# Design review: an antibody Fv against an antibiotic biosynthesis monooxygenase

The target was an antibiotic biosynthesis monooxygenase from Thermodesulfobacteriota, possibly one domain of a longer protein.

Target sequence: MILNEGGIMIVLTATMKAKEGSGNDLENIIKGTAPKFLKDPGCMDYKVHRRMDNADLFFFYEKYEDHDALAYHAATPHFKEMFAAMKPLLDGKAEILMYKEI

Starting Fv: VH: QVQLQESGPGLVAPSQSLSITCTVSGFSDDYAVDNWVRQPPGKGLEWLGMISFDGDTAYNSALKSRLSISKDNSKSQVFLKMNSLHTDDTARYYCARLTISGRHYWGQGTTVTVSS VL: DIVLTQSPASLSASVGETVTITCRASGNIRNRLAWYQQKQGKSPQLLVYYAENLKDGVPSRFSGSGSGTQYSLKINSLQPDDFGSYYCQHRRQYPRTFGGGTKLEIK

Predicted starting complex, target first:
């Protein structure tokens, strides 16, 4: 409720669906860029998963020191470049959810 | 496209309370953090406090007993209240938003003069 | 609270000169430092985050550096548009205090 110290660690999850048959292309884009995100200041974890019963479905688990770390990650050129490359391959809108770590 | 605009009383008497509204227009992410900052005439920036999307707050230590920050997400509004005003509280008051998409927005500020 | 001591408080320089503004923190802020520019009559604008990372669109003649308790903003080859006030802010913990500011004026 009232914060007296630094921010609270944040988990972001994203669920994305690749257009039918585009899952391998989407994976290649992610593999080419995601390792760079772990070097962003305040990025604590960045893991991407492909759903075992539907290879076009992807699950992102991301962890940041606080809101600032997430916001600054989203401002990087390499994030913007990855998102632009992924967008034509996506079927619909990604679902993004935010969690406070307790 | 996102714009922040502060709306306040302009002139307020000492010992009274100040209420300022920050209205956010345009498309903005739901998970933003909003800050209040003031600047007395001819002086530097002073951080007043913040409110997160889900209502967590933090305040300037010297002003904490007089400050309250709240929000109404349904109206895209953030509120600053300051009690027991002094003439030293005369300043330009800003709201600023940091979104999860990495955008940093400032309102243009509203001047509040505390005078008899 | 972490206190930021910014120096100099004011500075006069000519177009084309290089200037350095410093910000000293009363405790280790682990590079959680931002720099802002404020032009006369305008709102502050973010220049640098995490001590050394330029916000998109900021000219490369600006650079941030430092670690621990000592941080600097360097402006190479000053342009007319660079005159105004500069503030550091730490974002290590709450409260997220500003330095006292540096007014950069044309000589």
């Amino acid at each position: 409720m009232i914060l007296n110290e630094g921010g609270i660690m944040i988990v972001l999850t994203a669920t994305m669906k690749a257009k039918e048959g585009s899952g391998n292309d989407l994976e290649n884009i992610i593999k080419g860029t995601a390792p760079k995100f772990l070097k962003d200041p305040g990025c604590m974890d960045y893991k991407v998963h492909r759903r075992m019963d539907n290879a076009d479905l992807f699950f992102f688990y991301e962890k940041y020191e606080d809101h600032d770390a997430l916001a600054y990650h989203a401002a990087t050129p390499h994030f913007k470049e990855m998102f632009a490359a992924m967008k034509p391959l996506l079927d619909g809108k990604a679902e993004i959810l935010m969690y406070k770590e307790i | 496209q996102v714009q922040l605009q502060e709306s306040g009383p302009g002139l307020v008497a000492p010992s009274q309370s100040l209420s300022i509204t920050c209205t956010v227009s345009g498309f903005s992410d739901d998970y933003a953090v909003d800050n209040w900052v003031r600047q007395p005439p001819g002086k530097g920036l002073e951080w007043l406090g913040m409110i997160s999307f889900d209502g967590d707050t933090a305040y300037n230590s010297a002003l904490k007993s007089r400050l309250s920050i709240s929000k109404d997400n349904s109206k895209s509004q953030v509120f600053l209240k300051m009690n027991s005003l002094h003439t030293d509280d005369t300043a330009r008051y800003y709201c600023a938003r940091l979104t999860i998409s990495g955008r940093h927005y400032w309102g243009q500020g509203t001047t509040v003069t505390v005078s008899s | 609270d972490i206190v930021l001591t910014q120096s100099p408080a004011s500075l006069s320089a000519s177009v084309g000169e290089t200037v350095t503004i410093t910000c000293r923190a009363s405790g280790n802020i682990r590079n959680r430092l931002a720099w802002y520019q404020q032009k006369q009559g305008k709102s502050p604008q973010l220049l640098v985050y995490y001590a050394e990372n330029l916000k998109d669109g900021v000219p490369s003649r600006f650079s941030g550096s430092g670690s621990g308790t000592q941080y600097s903003l360097k402006i190479n080859s000053l342009q007319p548009d660079d005159f105004g006030s500069y503030y550091c802010q730490h974002r290590r913990q709450y409260p997220r205090t500003f330095g006292g500011g540096t007014k950069l004026e044309i000589k």

The structures and binding outcomes described here were all computed by a structure prediction model, and none was measured. Residues are numbered sequentially along each chain, and antibody residues carry the label VH or VL.

## 1. VH L98R

This edit sat in CDR-H3, where VH L98 packed against D68 and A71 of the target. It swapped a mid-sized hydrophobic side chain for a longer, positively charged one.

The verdict for L98R was an impaired binder by prediction, and by a large margin. The starting Fv remained the reference. The model settled on no trustworthy pose, so there were no new contacts to read. An arginine might have been expected to suit D68, but burying a charge beside A71 probably cost more than it returned.

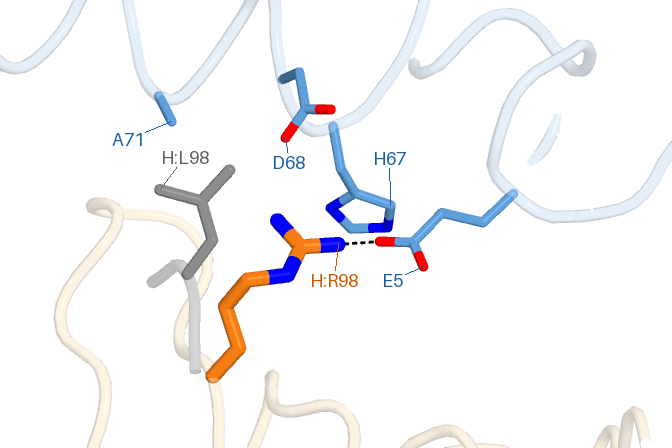
Old side chain in gray, new one in orange and target residues in blue: VH L98R near E5, H67, D68 and A71. These views use one predicted model apiece and draw its polar contacts as dashes; the description keeps to bonds found in a majority of the models.

## 2. VH D56S + VH R103L

VH D56, in CDR-H2, did several jobs in the reference: its side chain hydrogen-bonded to the backbone of target M1, packed on M1 and L3, and formed a salt bridge with K100. VH R103, in CDR-H3, had no steady contact with the target.

Introducing D56S + R103L was predicted to lower affinity for the target, and to lower it greatly. The reference was kept. Neither S56 nor L103 held a steady contact. The pose shifted, and neighbouring VH T57 and A58 lost their hold on M1 and L3, while VL R91 gained packing on D68. Serine carries no charge to pair with K100, which probably contributed, though the pair of edits was not separated.

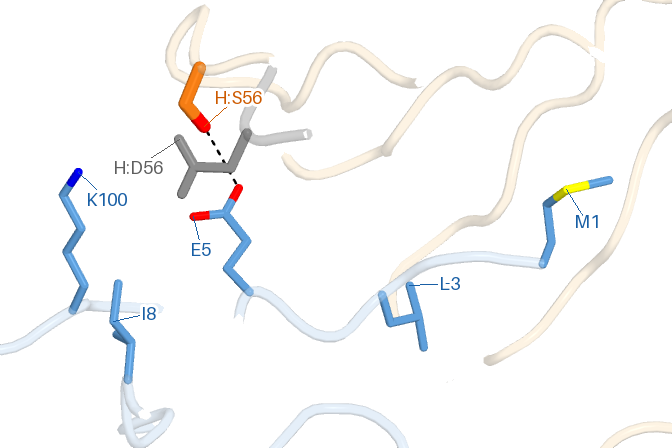
VH D56S, with target residues M1, L3, E5, I8 and K100.

## 3. VH V33Y + VL R96Y

VH V33, in CDR-H1, packed on target H67. VL R96, in CDR-L3, formed salt bridges with D66 and D68. Both positions received tyrosine.

Against the reference, V33Y + R96Y was predicted to leave a poorer binder, so neither edit was kept. VH Y33 still packed on H67, but VL Y96 made only slight contact with G6. In the shifted pose, VH Y31 hydrogen-bonded to the backbone of target I96, F53 reached M98 and L98 reached H67, while VH D56 lost its contacts with M1 and L3. The likelier weak point was R96Y, since a neutral tyrosine cannot replace a salt bridge to two acids, but the pairing leaves that open.

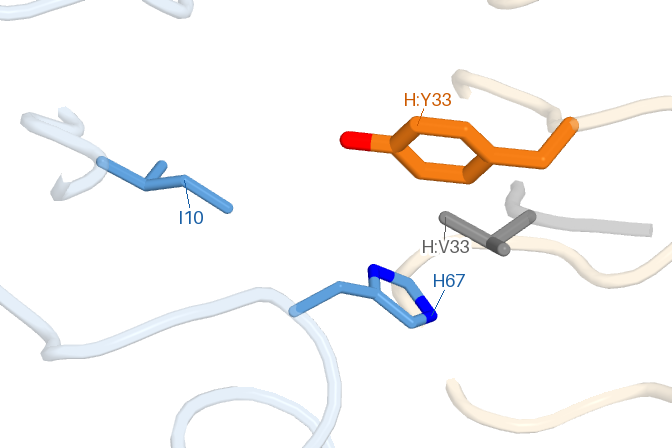
VH V33Y, with target residues I10 and H67.

## 4. VH S101N + VL Y94I

VH S101, in CDR-H3, lightly touched A71, A74 and A75 on the target. VL Y94, in CDR-L3, packed on L3 and G6, and its backbone paired with that of E5.

S101N + Y94I was rated an impaired binder in the prediction, again by a large margin, and the reference stood. With no dependable pose, the contacts could not explain the drop. One possibility is that isoleucine lacked the flat aromatic surface tyrosine had offered to L3 and G6. A larger, polar N101 facing small alanines may also have fitted poorly.

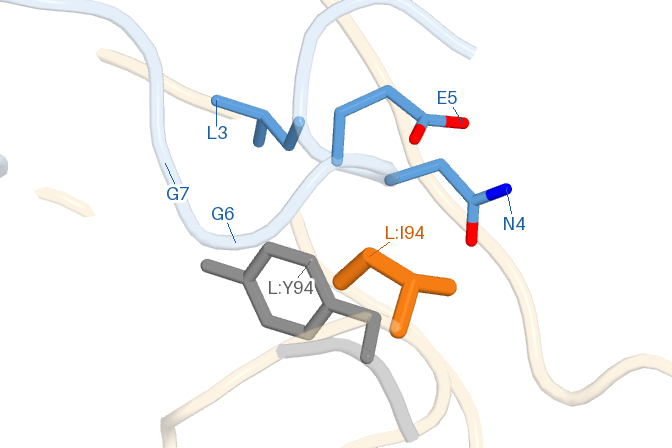
VL Y94I, with target residues L3, N4, E5, G6 and G7.

## 5. VH S101G + VL R91Y

The same VH serine was edited again, this time to glycine. It was joined by an edit at VL R91, in CDR-L3, which formed a salt bridge with target D68.

Introducing S101G + R91Y was expected to lower affinity for the target substantially. Neither edit was carried forward. The model again gave no reliable pose. Tyrosine has no positive charge to offer D68, a plausible cause, but the glycine could have mattered too.

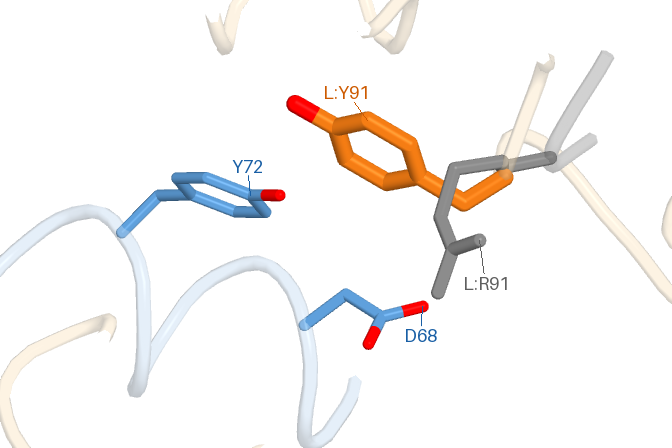
VL R91Y, with target residues D68 and Y72.

## 6. VH D56N + VL Y50G

VH D56 was edited to asparagine, which is close in size but uncharged. VL Y50, in CDR-L2, packed on P41, A69 and Y72 of the target, and glycine removed its side chain.

Against the reference, D56N + Y50G was computed to be a poorer binder, and the reference was unchanged. VH N56 only brushed G6 and I8, and VL G50 kept a faint contact with P41 and Y72. VH T57 and A58 again lost M1 and L3. VL N31 and R32 moved onto P41, and VL Y49 hydrogen-bonded to the backbone of A75, apparently without making up the difference. Losing the charge opposite K100 and the aromatic ring on P41 could each have contributed.

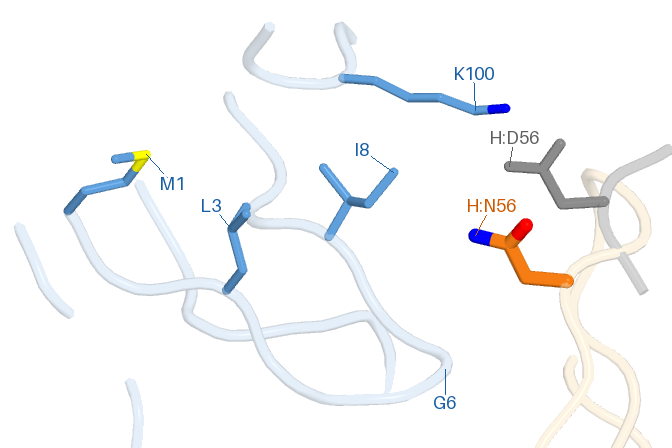
VH D56N, with target residues M1, L3, G6, I8 and K100.

## 7. VL Y49L

VL Y49, a framework residue beside CDR-L2, packed on target Y72. Leucine is hydrophobic too, but smaller and not aromatic.

The predicted verdict for Y49L was an equivalent binder. With nothing gained, the edit was not adopted. L49 had no steady contact, while VH L98 picked up H67 and VL Y50 picked up D68. The packing on Y72 therefore seemed dispensable, perhaps because those neighbours compensated.

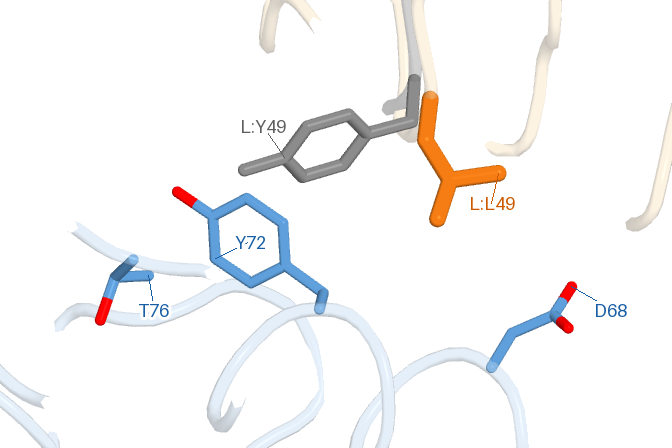
VL Y49L, with target residues D68, Y72 and T76.

## 8. VH A58G

VH A58, in CDR-H2, packed on target L3 with its single methyl group, which glycine lacks.

Introducing A58G was predicted to keep affinity for the target about the same, and the reference was retained. G58 lost its steady contact. VH D56 also gave up its bond to the M1 backbone and its packing on L3, and T57 lost its backbone bond to L3. VH F53 gained M98 and L98 gained H67. The small methyl contact was probably worth little by itself.

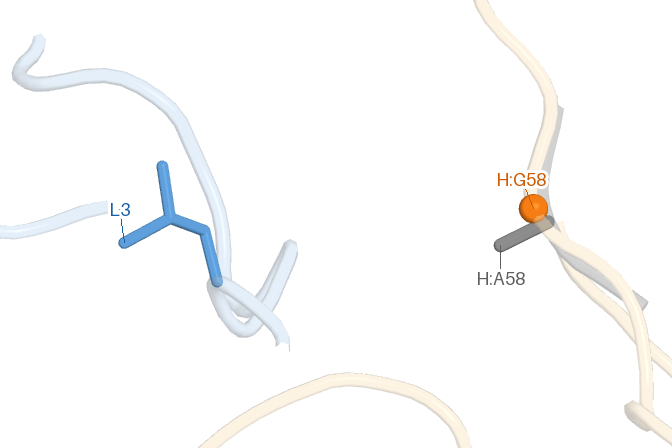
VH A58G, with target residue L3.

## 9. VH S101E + VL Y94L

Both positions had been edited before. Here VH S101, lightly touching three alanines, became a negatively charged glutamate, and VL Y94, packed on L3 and G6 and paired with the E5 backbone, became leucine.

Against the reference, S101E + Y94L was modelled as a far poorer binder, and the reference held. No credible pose emerged. Leucine, like isoleucine in step 4, is greasy but not aromatic, which fits a need for tyrosine at VL 94. A charge placed against alanines is an equally reasonable suspect.

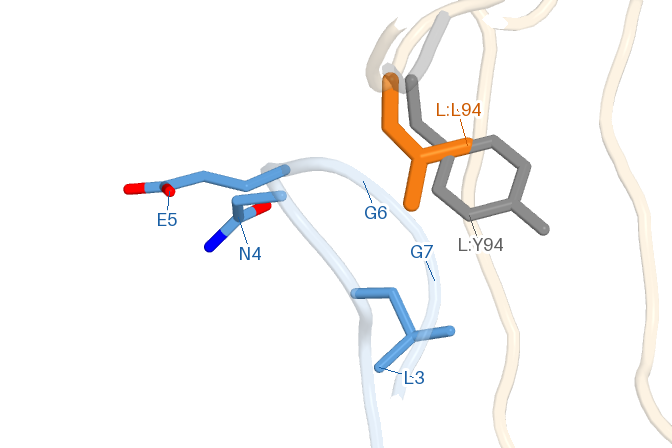
VL Y94L laid onto the earlier design's pose, with target residues L3, N4, E5, G6 and G7.

## 10. VL Q93R

VL Q93, in CDR-L3, packed on target E5. The edit replaced a neutral polar side chain with a longer, positively charged one, and it was made alone.

The verdict for Q93R was an improved binder, as predicted, and it became the new reference. R93 still packed on E5, now with a charge opposite to that of the glutamate, which is the likely benefit. The pose shifted as well: VH Y31 gained L70, A71 and A74, while VH D56 lost its packing on M1, A58 lost L3 and K64 lost its hydrogen bond to N4.

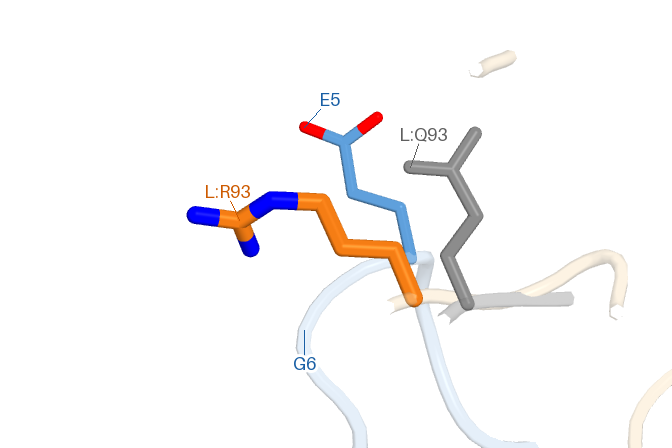
VL Q93R, with target residues E5 and G6.

## 11. VH T57R + VL R32M

VH T57, in CDR-H2, held M1 and L3 through backbone hydrogen bonds. VL R32, in CDR-L1, formed salt bridges with E65, D66 and D68.

Introducing T57R + R32M was predicted to lower affinity for the target by a wide margin, so the Q93R design stayed as the reference. VH R57 kept both backbone bonds, but VL M32 only grazed E65 and D66. VH Y31 lost L70, A71 and A74, while L98 gained D68 and A71 and I100 gained L70. Methionine cannot pair with acids, so R32M looks the more likely cause, though it was not tested alone.

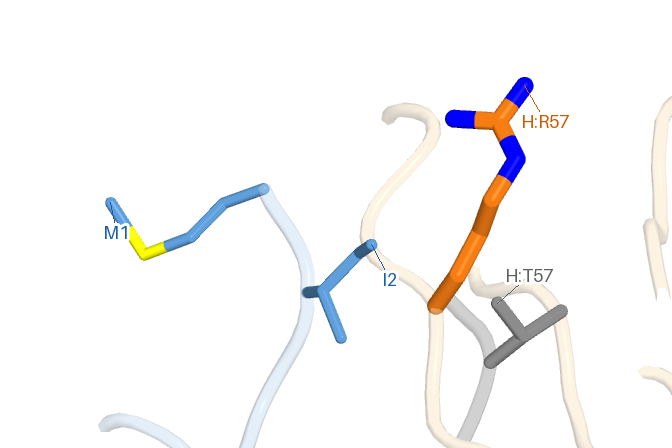
VH T57R, with target residues M1 and I2.

## 12. VH T99S + VH I100L

These neighbours sit in CDR-H3. In the reference, VH T99 lightly touched D68 and A71, and I100 packed on P41, D68 and Y72. Both edits were conservative.

Against the reference, T99S + I100L was predicted to leave a better binder, and both edits were carried forward. The contacts do not explain why: S99 barely met D68, L100 packed on D68 alone, and VL R32 lost its salt bridge with D68. Leucine's different branching may have let the loop settle more comfortably, but that is a guess, and the two edits share the credit.

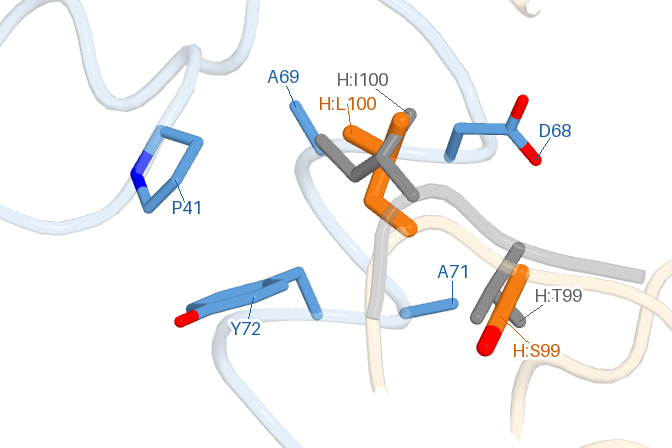
VH T99S and I100L, with target residues P41, D68, A69, A71 and Y72.

## 13. VH Y31V + VH S101T

VH Y31, in CDR-H1, now packed on L70, A71, A74 and M98, and VH S101 packed on Y72. Valine is much smaller than tyrosine, while threonine is slightly larger than serine.

The verdict for Y31V + S101T was a strongly impaired binder by prediction, and the reference was unchanged. V31 kept only M98, and T101 slipped to light contact with A71, A74 and A75. As the pose shifted, VH S52 and D54 lost hydrogen bonds to H67 and F53 lost L70. VH D56 gained M1, and L100 gained L70 and M98. Valine was probably too small to cover the surface tyrosine had covered, though S101T may share the blame.

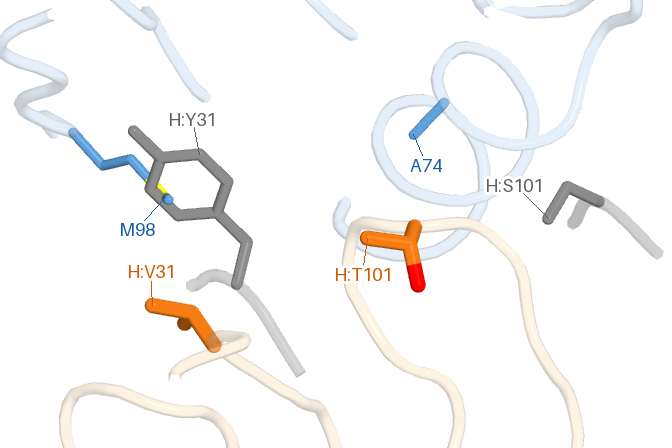
VH Y31V and S101T, the old binder laid onto the new pose, with target residues A74 and M98.

## 14. VH L100I + VL R91Y

VH L100 packed on D68, and this edit restored the earlier isoleucine. VL R91 again formed a salt bridge with D68, and again became tyrosine.

Introducing L100I + R91Y was expected to lower affinity for the target sharply, and the reference remained. Contacts were not lacking: VH I100 packed on H67, L70 and M98, and VL Y91 on D68 and Y72. VH L98 gained D68 and A71, and Y31 gained a backbone hydrogen bond to H67 but lost L70, A71 and A74. Packing on D68 is probably a poor substitute for a salt bridge with it, though L100I could also have contributed.

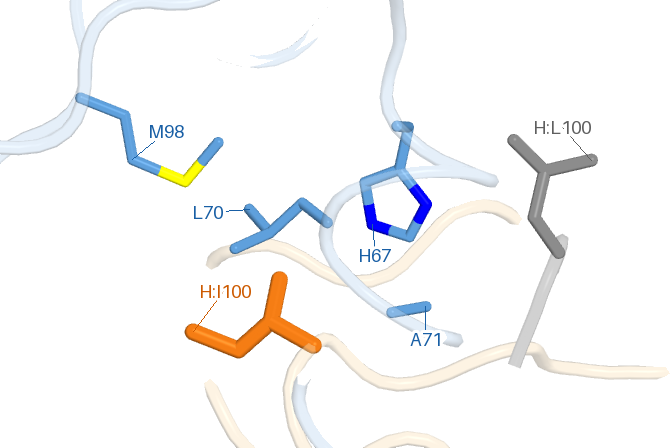
VH L100I, the old binder laid onto the new pose, with target residues H67, L70, A71 and M98.

## 15. VH V33I + VH F53W

VH V33, in CDR-H1, lightly touched H67 and D68. VH F53, in CDR-H2, packed on H67, L70 and M98. Both edits enlarged a hydrophobic side chain.

Against the reference, V33I + F53W was predicted to leave a better binder, and both edits were adopted. I33 now packed firmly on H67 and D68, and W53 packed on I10, H67 and L70, giving up M98. Greater hydrophobic surface around H67 is the likely reason, but the edits were not separated.

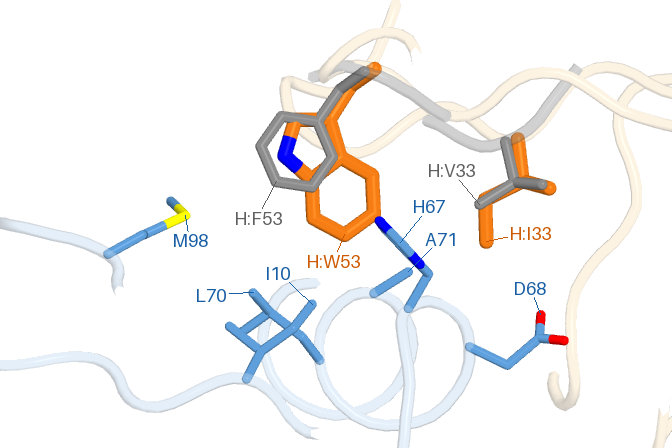
VH V33I and F53W, with target residues I10, H67, D68, L70, A71 and M98.

## The final design

The best design overall was the one from step 15, carrying VH V33I, F53W, T99S and I100L with VL Q93R. It was predicted to be far better than the starting Fv, with a confident interface.

Final Fv: VH: QVQLQESGPGLVAPSQSLSITCTVSGFSDDYAIDNWVRQPPGKGLEWLGMISWDGDTAYNSALKSRLSISKDNSKSQVFLKMNSLHTDDTARYYCARLSLSGRHYWGQGTTVTVSS VL: DIVLTQSPASLSASVGETVTITCRASGNIRNRLAWYQQKQGKSPQLLVYYAENLKDGVPSRFSGSGSGTQYSLKINSLQPDDFGSYYCQHRRRYPRTFGGGTKLEIK

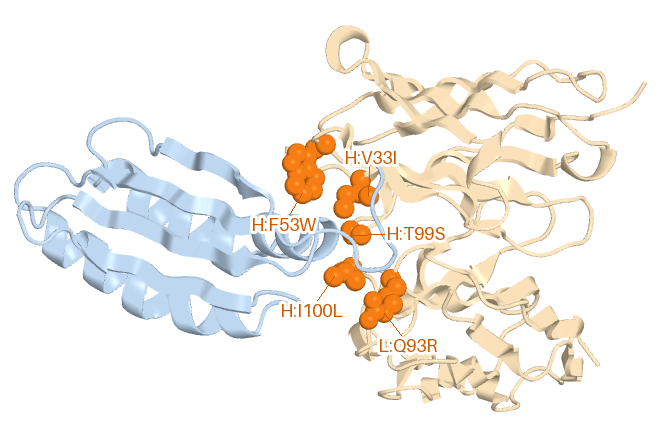
The whole final complex, with the target in pale blue, the binder in pale orange and the side chains that differ from the start as orange spheres.

## What this target wants from a binder

The predictions favor a positively charged light chain against the target's acidic patch. In the final model, VL R30 and R32 paired with E65, R32 also with D66, R91 with D68, and R96 with D66 and D68. Replacing R32, R91 or R96 with a neutral residue always accompanied a loss, though always alongside another edit. VL R93, facing E5, has the clearest support, because Q93R was tested alone.

On the heavy chain, the predictions favor an acid at position 56, near K100 and the M1 backbone; serine and asparagine both came with losses, each in a pair. They also favor broad hydrophobic or aromatic side chains around H67 and L70: Y31, I33 and W53. Tyrosine at position 33 fared worse, but alongside the loss of VL R96. Leucine at VH 100 is favored more tentatively, and the contacts do not say why.

VL Y94 is best left aromatic, since isoleucine and leucine both accompanied large losses. VH S101 is best left small and unchanged: asparagine, glycine, glutamate and threonine all appeared in much poorer designs, though never alone. Arginine at VH 98 is the clearest thing to avoid, as it failed by itself in the model. VL Y49 and VH A58 tolerated trimming, so they offer room for change but little sign of gain.